User: What is the target?

Model: It is the bacterial damage-inducible protein DinB, or possibly one domain of it.

User: Here is its sequence: MSPTKTDPLAREVLATWKRHQQILVYLLQRIPEKHLGALPTGAEGREGKGRDVARQFAHVNRNRVGWLHFHATGARPDLPTSSKGERPKKKELQASLKDSGKRVEELLAKALRKEARIRLFGKSPVRWLGYLVAHESHHRGQILLALEQSGFGLGEKVTVQGLWGKWIFGK

And here is the starting design, a 78-residue minibinder: MALSPEERDDRFDELMEVLFEELLEYAADEDGGYSEDDVQDILSTLAAKVREALDERGGNVTEEEARELLAEAIEELN

What does the binding site look like?

Model: The target's helices contribute His59, Arg62, Asn63, Trp67, Phe70, Thr73, Tyr131 and His135. Its loops add Gly74, Arg76, Arg117, Arg119, Leu120 and Lys123. The site therefore mixes positive charges with aromatic and aliphatic surfaces, and the binder meets it with its first and second helices. All structures here, and every rise or fall in binding, come from computation and have no experimental confirmation.

User: Each trial builds on the best design so far, the working design. What happens in the first, with D9E and D13G in helix 1?

Model: The pair is strongly disfavored by the calculation and is dropped. In the starting design, the binder's Asp9 and Asp13 each form salt bridges with the target's Arg117 and Arg119. The variant cannot be placed with confidence, so its contacts are unknown. Glutamate keeps the negative charge, whereas glycine removes it and tends to loosen a helix. That makes D13G the likelier cause, though the swaps are not separated here.

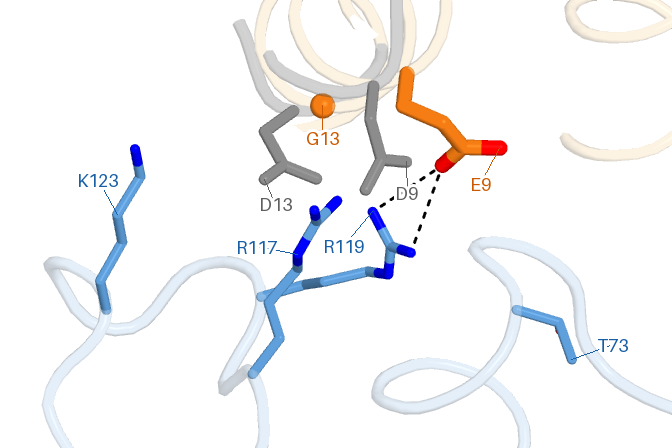
D9E and D13G near the target's Thr73, Arg117, Arg119 and Lys123, with old side chains in gray, new ones in orange and target residues in blue. These views use one predicted model apiece and draw its polar contacts as dashes; the text counts only contacts that most of the models share.

User: What about E65D, in helix 3?

Model: Predicted affinity hardly moves, and the working design keeps Glu65. The swap shortens an acidic side chain that makes no steady contact with the target in either form.

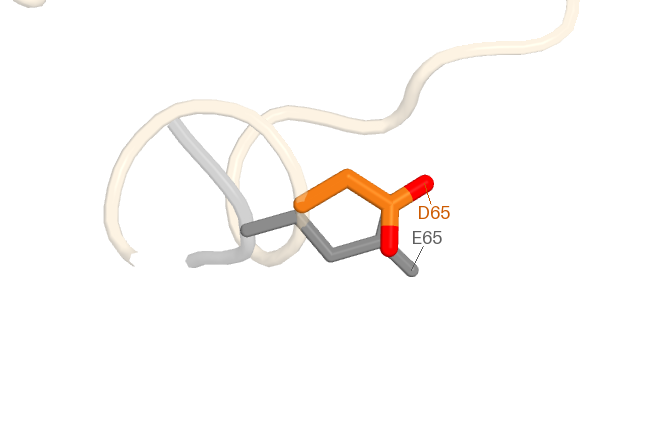
E65D, with no target residue close enough to be drawn.

User: And F20E, in helix 1?

Model: It is predicted to bind far worse, so Phe20 stays. The binder's ring packs against the target's Leu120, while the glutamate variant has no reliable pose. A charged group is a poor partner for leucine and is costly to shield from water. This spot probably needs a hydrophobic side chain, despite the positive charges elsewhere in the site.

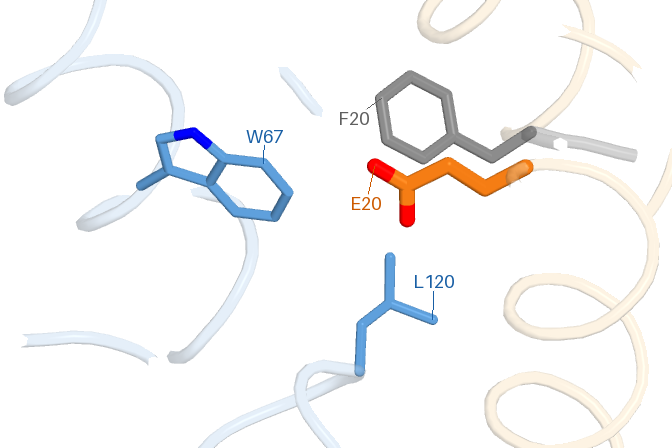
F20E beside the target's Trp67 and Leu120.

User: How do Q40G and A47L do together in helix 2?

Model: They come out behind in the prediction, and neither is kept. The binder's Gln40 hydrogen-bonds to the target's Asn63, and Ala47 rests against the target's Phe70. Where the variant sits is uncertain. Glycine gives up the side chain that makes the hydrogen bond, and leucine may be too bulky for alanine's place, so either could be responsible.

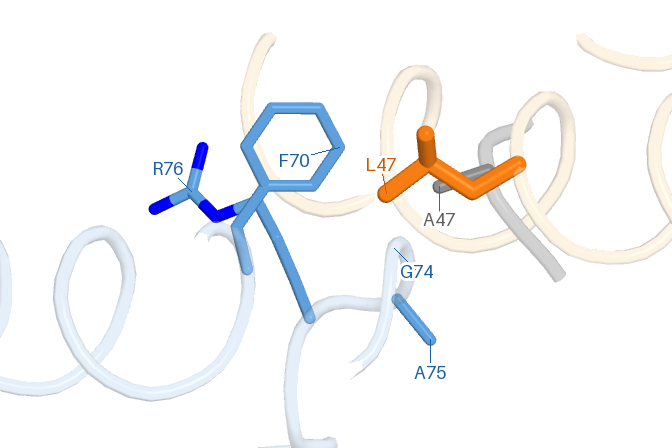
A47L near the target's Phe70, Gly74, Ala75 and Arg76.

User: What if D9E is paired with L77H?

Model: Predicted affinity rises, and both swaps enter the working design. The binder's Glu9 retains the salt bridge to the target's Arg119 but lacks the contacts Asp9 makes with Arg117. Position 77, in helix 3, has no steady target contact before or after. Elsewhere, the binder's Asp37 loses its hydrogen bond to the target's His59, and Ala47 eases off Phe70. These contacts do not explain the gain, and neither swap can take the credit alone. Still, glutamate can evidently be tolerated at position 9, which adds to the suspicion about D13G.

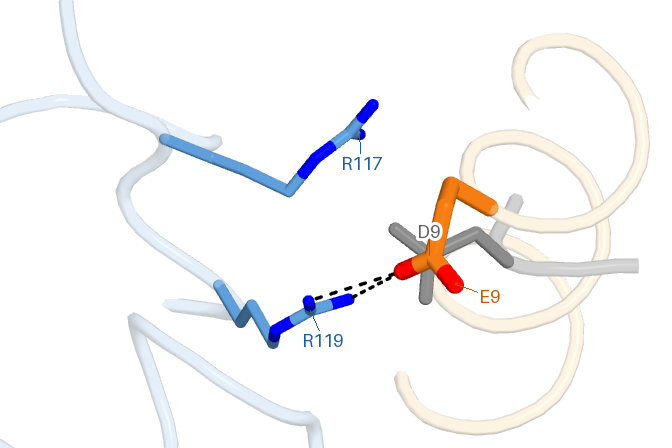
D9E beside the target's Arg117 and Arg119.

User: What does A2D do?

Model: The design ranks about the same, and Ala2 remains. The swap adds a negative charge in the binder's opening loop, where neither residue engages the target.

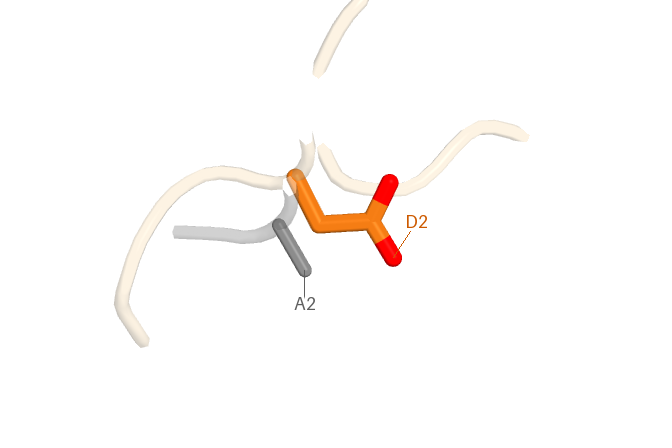
A2D, with no target residue within drawing range.

User: How does Q40F fare?

Model: It is favored by the calculation and is carried forward. In the working design, the binder's Gln40 now hydrogen-bonds to the target's Arg62 and lies against Arg76. Phenylalanine gives up that bond, keeps the packing on Arg76 and also reaches the target's Trp67. An aromatic ring suits both tryptophan and the flat, charged end of arginine, so the added packing plausibly outweighs the polar contact.

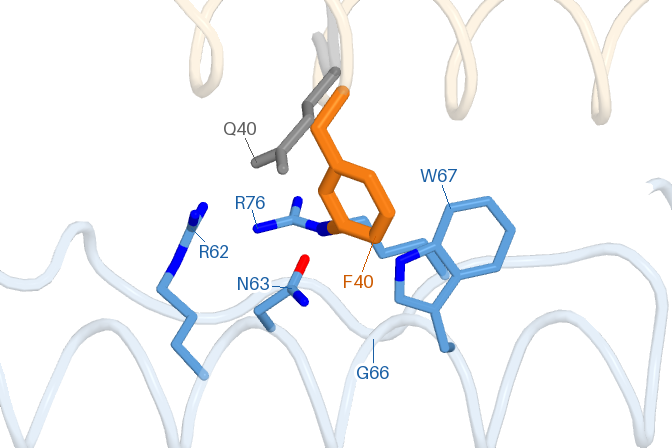
Q40F among the target's Arg62, Asn63, Gly66, Trp67 and Arg76.

User: What comes of combining E9Q, D13S, M16R and R51D?

Model: Predicted affinity falls steeply, and the set is discarded. Before the swaps, the binder's Glu9 pairs with the target's Arg119, Asp13 pairs with Arg117 and Arg119, and Met16 packs against Phe70. The binder's Arg51, in helix 2, hydrogen-bonds to the backbone of the target's Thr73, though it sits near the like-charged Arg119.

No trustworthy pose emerges for the variant. Neutralizing the acids and putting a charge at a hydrophobic contact could both hurt. Asp51 would remove the repulsion but could not donate the hydrogen bond. The blame cannot be divided among them.

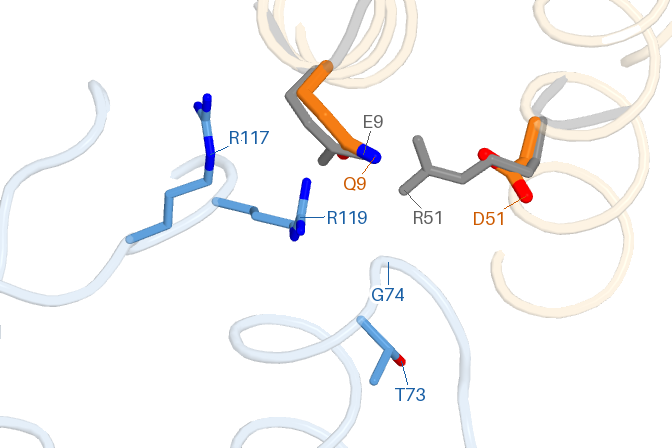
E9Q and R51D, with the variant laid onto the earlier design's pose, near the target's Thr73, Gly74, Arg117 and Arg119.

User: And S44G, in helix 2?

Model: This one comes out ahead in the prediction, so Gly44 joins the working design. Serine and glycine alike only graze the target's Arg76, but the backbone of the binder's Phe40 gains a hydrogen bond to that arginine. Removing the side chain a helical turn away may give Arg76 room to approach, offsetting glycine's usual cost in a helix.

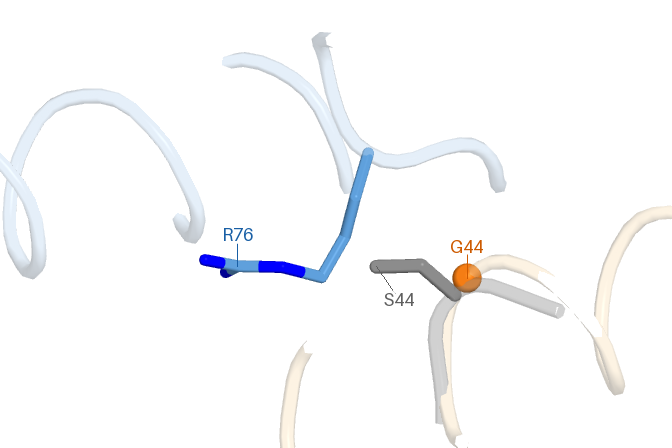
S44G beside the target's Arg76.

User: Does S35T change anything?

Model: The prediction is essentially level, and Ser35 is retained. Threonine adds a methyl group in the binder loop before helix 2, and neither residue has a lasting contact with the target.

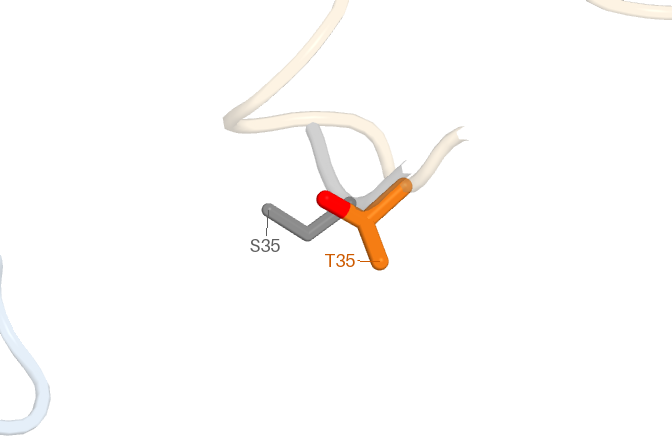
S35T, with no target residue near enough to show.

User: What about A47K?

Model: It ranks far worse and is not adopted. The binder's Ala47 lightly brushes the target's Phe70 and Gly74, and with lysine the complex cannot be modelled confidently. A long, positive side chain may crowd this spot and be repelled by the target's nearby Arg76. The earlier leucine variant also fits a preference for something small, although it carries Q40G too.

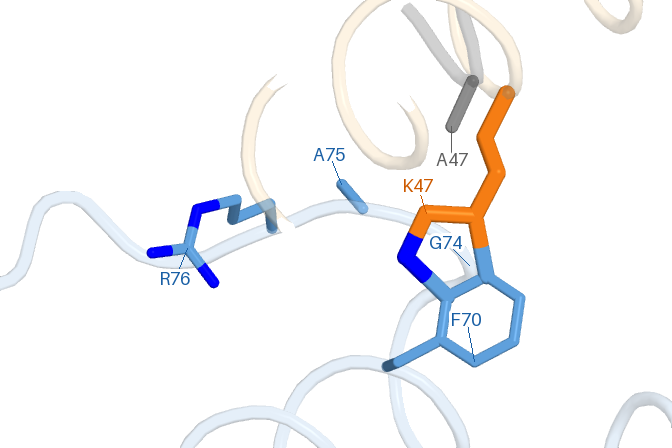
A47K near the target's Phe70, Gly74, Ala75 and Arg76.

User: How does the group M16I, E30N, G32T and E72A do?

Model: The variant is predicted to bind better, and all four swaps pass into the working design. The binder's Met16 by now only skims the target's Phe70 and Leu120, whereas Ile16 packs against Leu120. Positions 30 in helix 1, 32 in a loop and 72 in helix 3 make no steady target contact either way.

A branched hydrophobic side chain suits leucine, making M16I a plausible contributor, but it is not tested alone. The gain comes even though the hydrogen bond from the binder's Phe40 backbone to the target's Arg76 disappears.

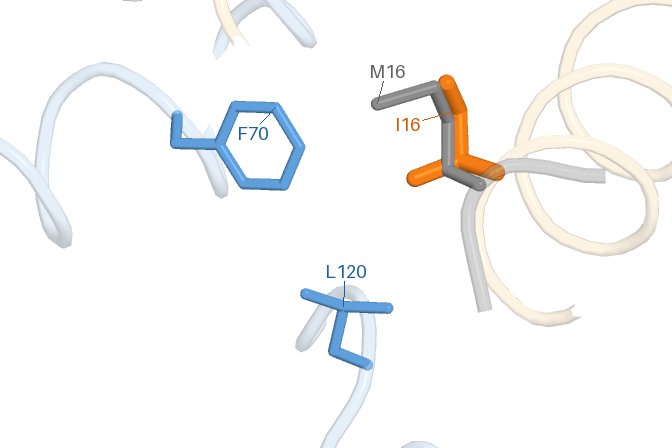
M16I beside the target's Phe70 and Leu120.

User: What happens with E9R, I16L, E17R and G44L?

Model: The combination falls far behind in the prediction, leaving the working design as it is. The binder's Glu9 packs on the target's Arg117 and pairs with Arg119, but Arg9 instead lies against the like-charged Lys123. Leu16 preserves the packing on the target's Leu120, while Arg17 loses Glu17's faint contact with it. Leu44 presses against the target's Trp67, Phe70 and Arg76, where glycine just grazes Arg76.

The whole pose shifts. The binder's Phe12 leaves the target's Gly74 for Leu120, and the binder's Glu36 picks up His59 and His139, but Asp10 and Asp13 lose their salt bridges to the target's Arg117. Charge reversal and bulk at position 44 may both displace the binder, and the new contacts apparently do not compensate.

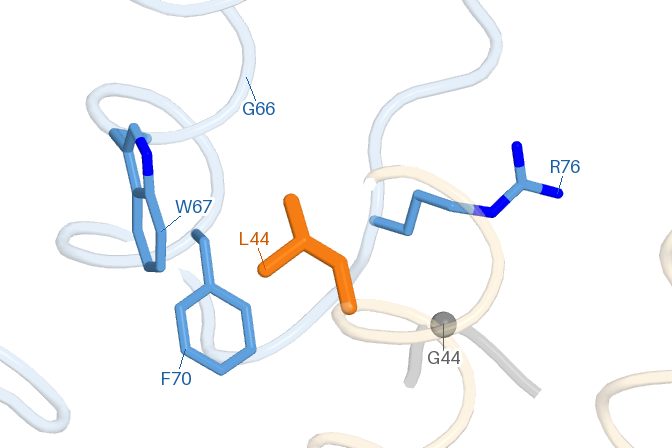
G44L among the target's Gly66, Trp67, Phe70 and Arg76.

User: And D29E, in helix 1?

Model: The calculation shows no real preference, so Asp29 stays. The charge is unchanged, and neither acid makes steady contact with the target.

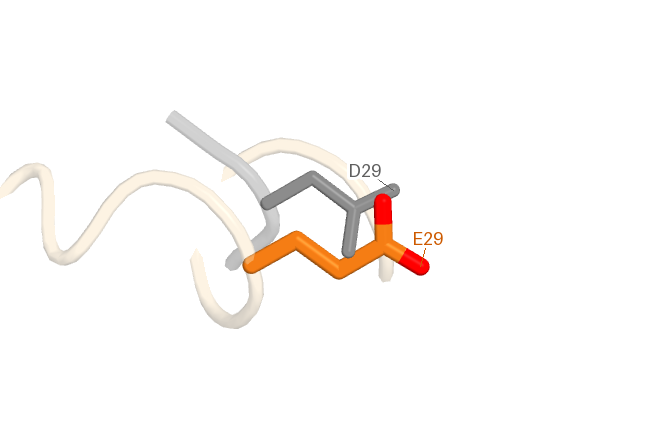
D29E, with no target residue close enough to appear.

User: What do V39I, R51M, N60H and A72Q do together?

Model: They are disfavored by the calculation and are left out. Binder positions 39 in helix 2, 60 in a loop and 72 in helix 3 have no steady target contact before or after. Met51 packs against the target's Gly74 and removes the repulsion with Arg119, and the binder's Phe12 and Asp13 gain packing on that arginine. However, Arg51's hydrogen bond to the target's Thr73 backbone is gone. That bond may be worth more than the repulsion costs, though the other swaps could also matter.

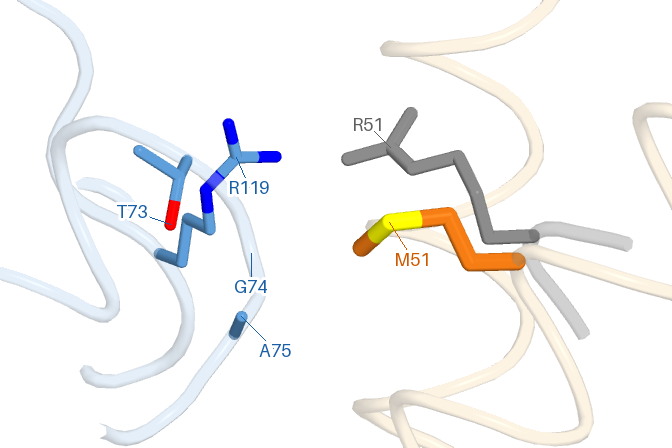
R51M near the target's Thr73, Gly74, Ala75 and Arg119.

User: Which design is best overall?

Model: It is the working design carrying D9E, M16I, E30N, G32T, Q40F, S44G, E72A and L77H. It is predicted to bind far better than the start, and its interface is modelled with confidence.

Its sequence is: MALSPEEREDRFDELIEVLFEELLEYAADNDTGYSEDDVFDILGTLAAKVREALDERGGNVTEEEARELLAAAIEEHN

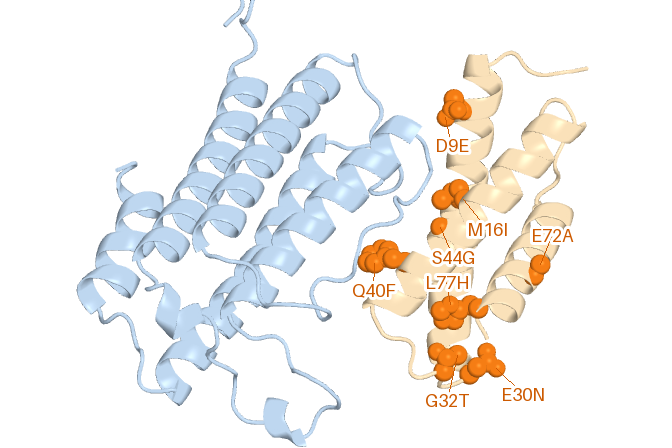
The whole final complex, with the target in pale blue, the binder in pale orange and side chains that differ from the start as orange spheres.

User: So what does this target want from a binder?

Model: The predictions favor acids at binder positions 9, 10 and 13, facing the target's Arg117 and Arg119. Hydrophobic side chains follow along helix 1, with Phe12 against the target's Gly74, and Ile16 and Phe20 against Leu120. On helix 2, the favored arrangement has an aromatic ring at 40 against the target's Trp67 and Arg76, Leu43 against Phe70, and small residues at 44 and 47. Arg51 supplies a hydrogen bond to the target's Thr73 backbone.

The calculations argue against charged residues at binder positions 20 and 47. Less directly, since these swaps come in groups, they discourage neutralizing or reversing the acidic patch, putting a charge at 16, adding bulk at 44 and replacing Arg51. Single swaps away from the interface make little predicted difference.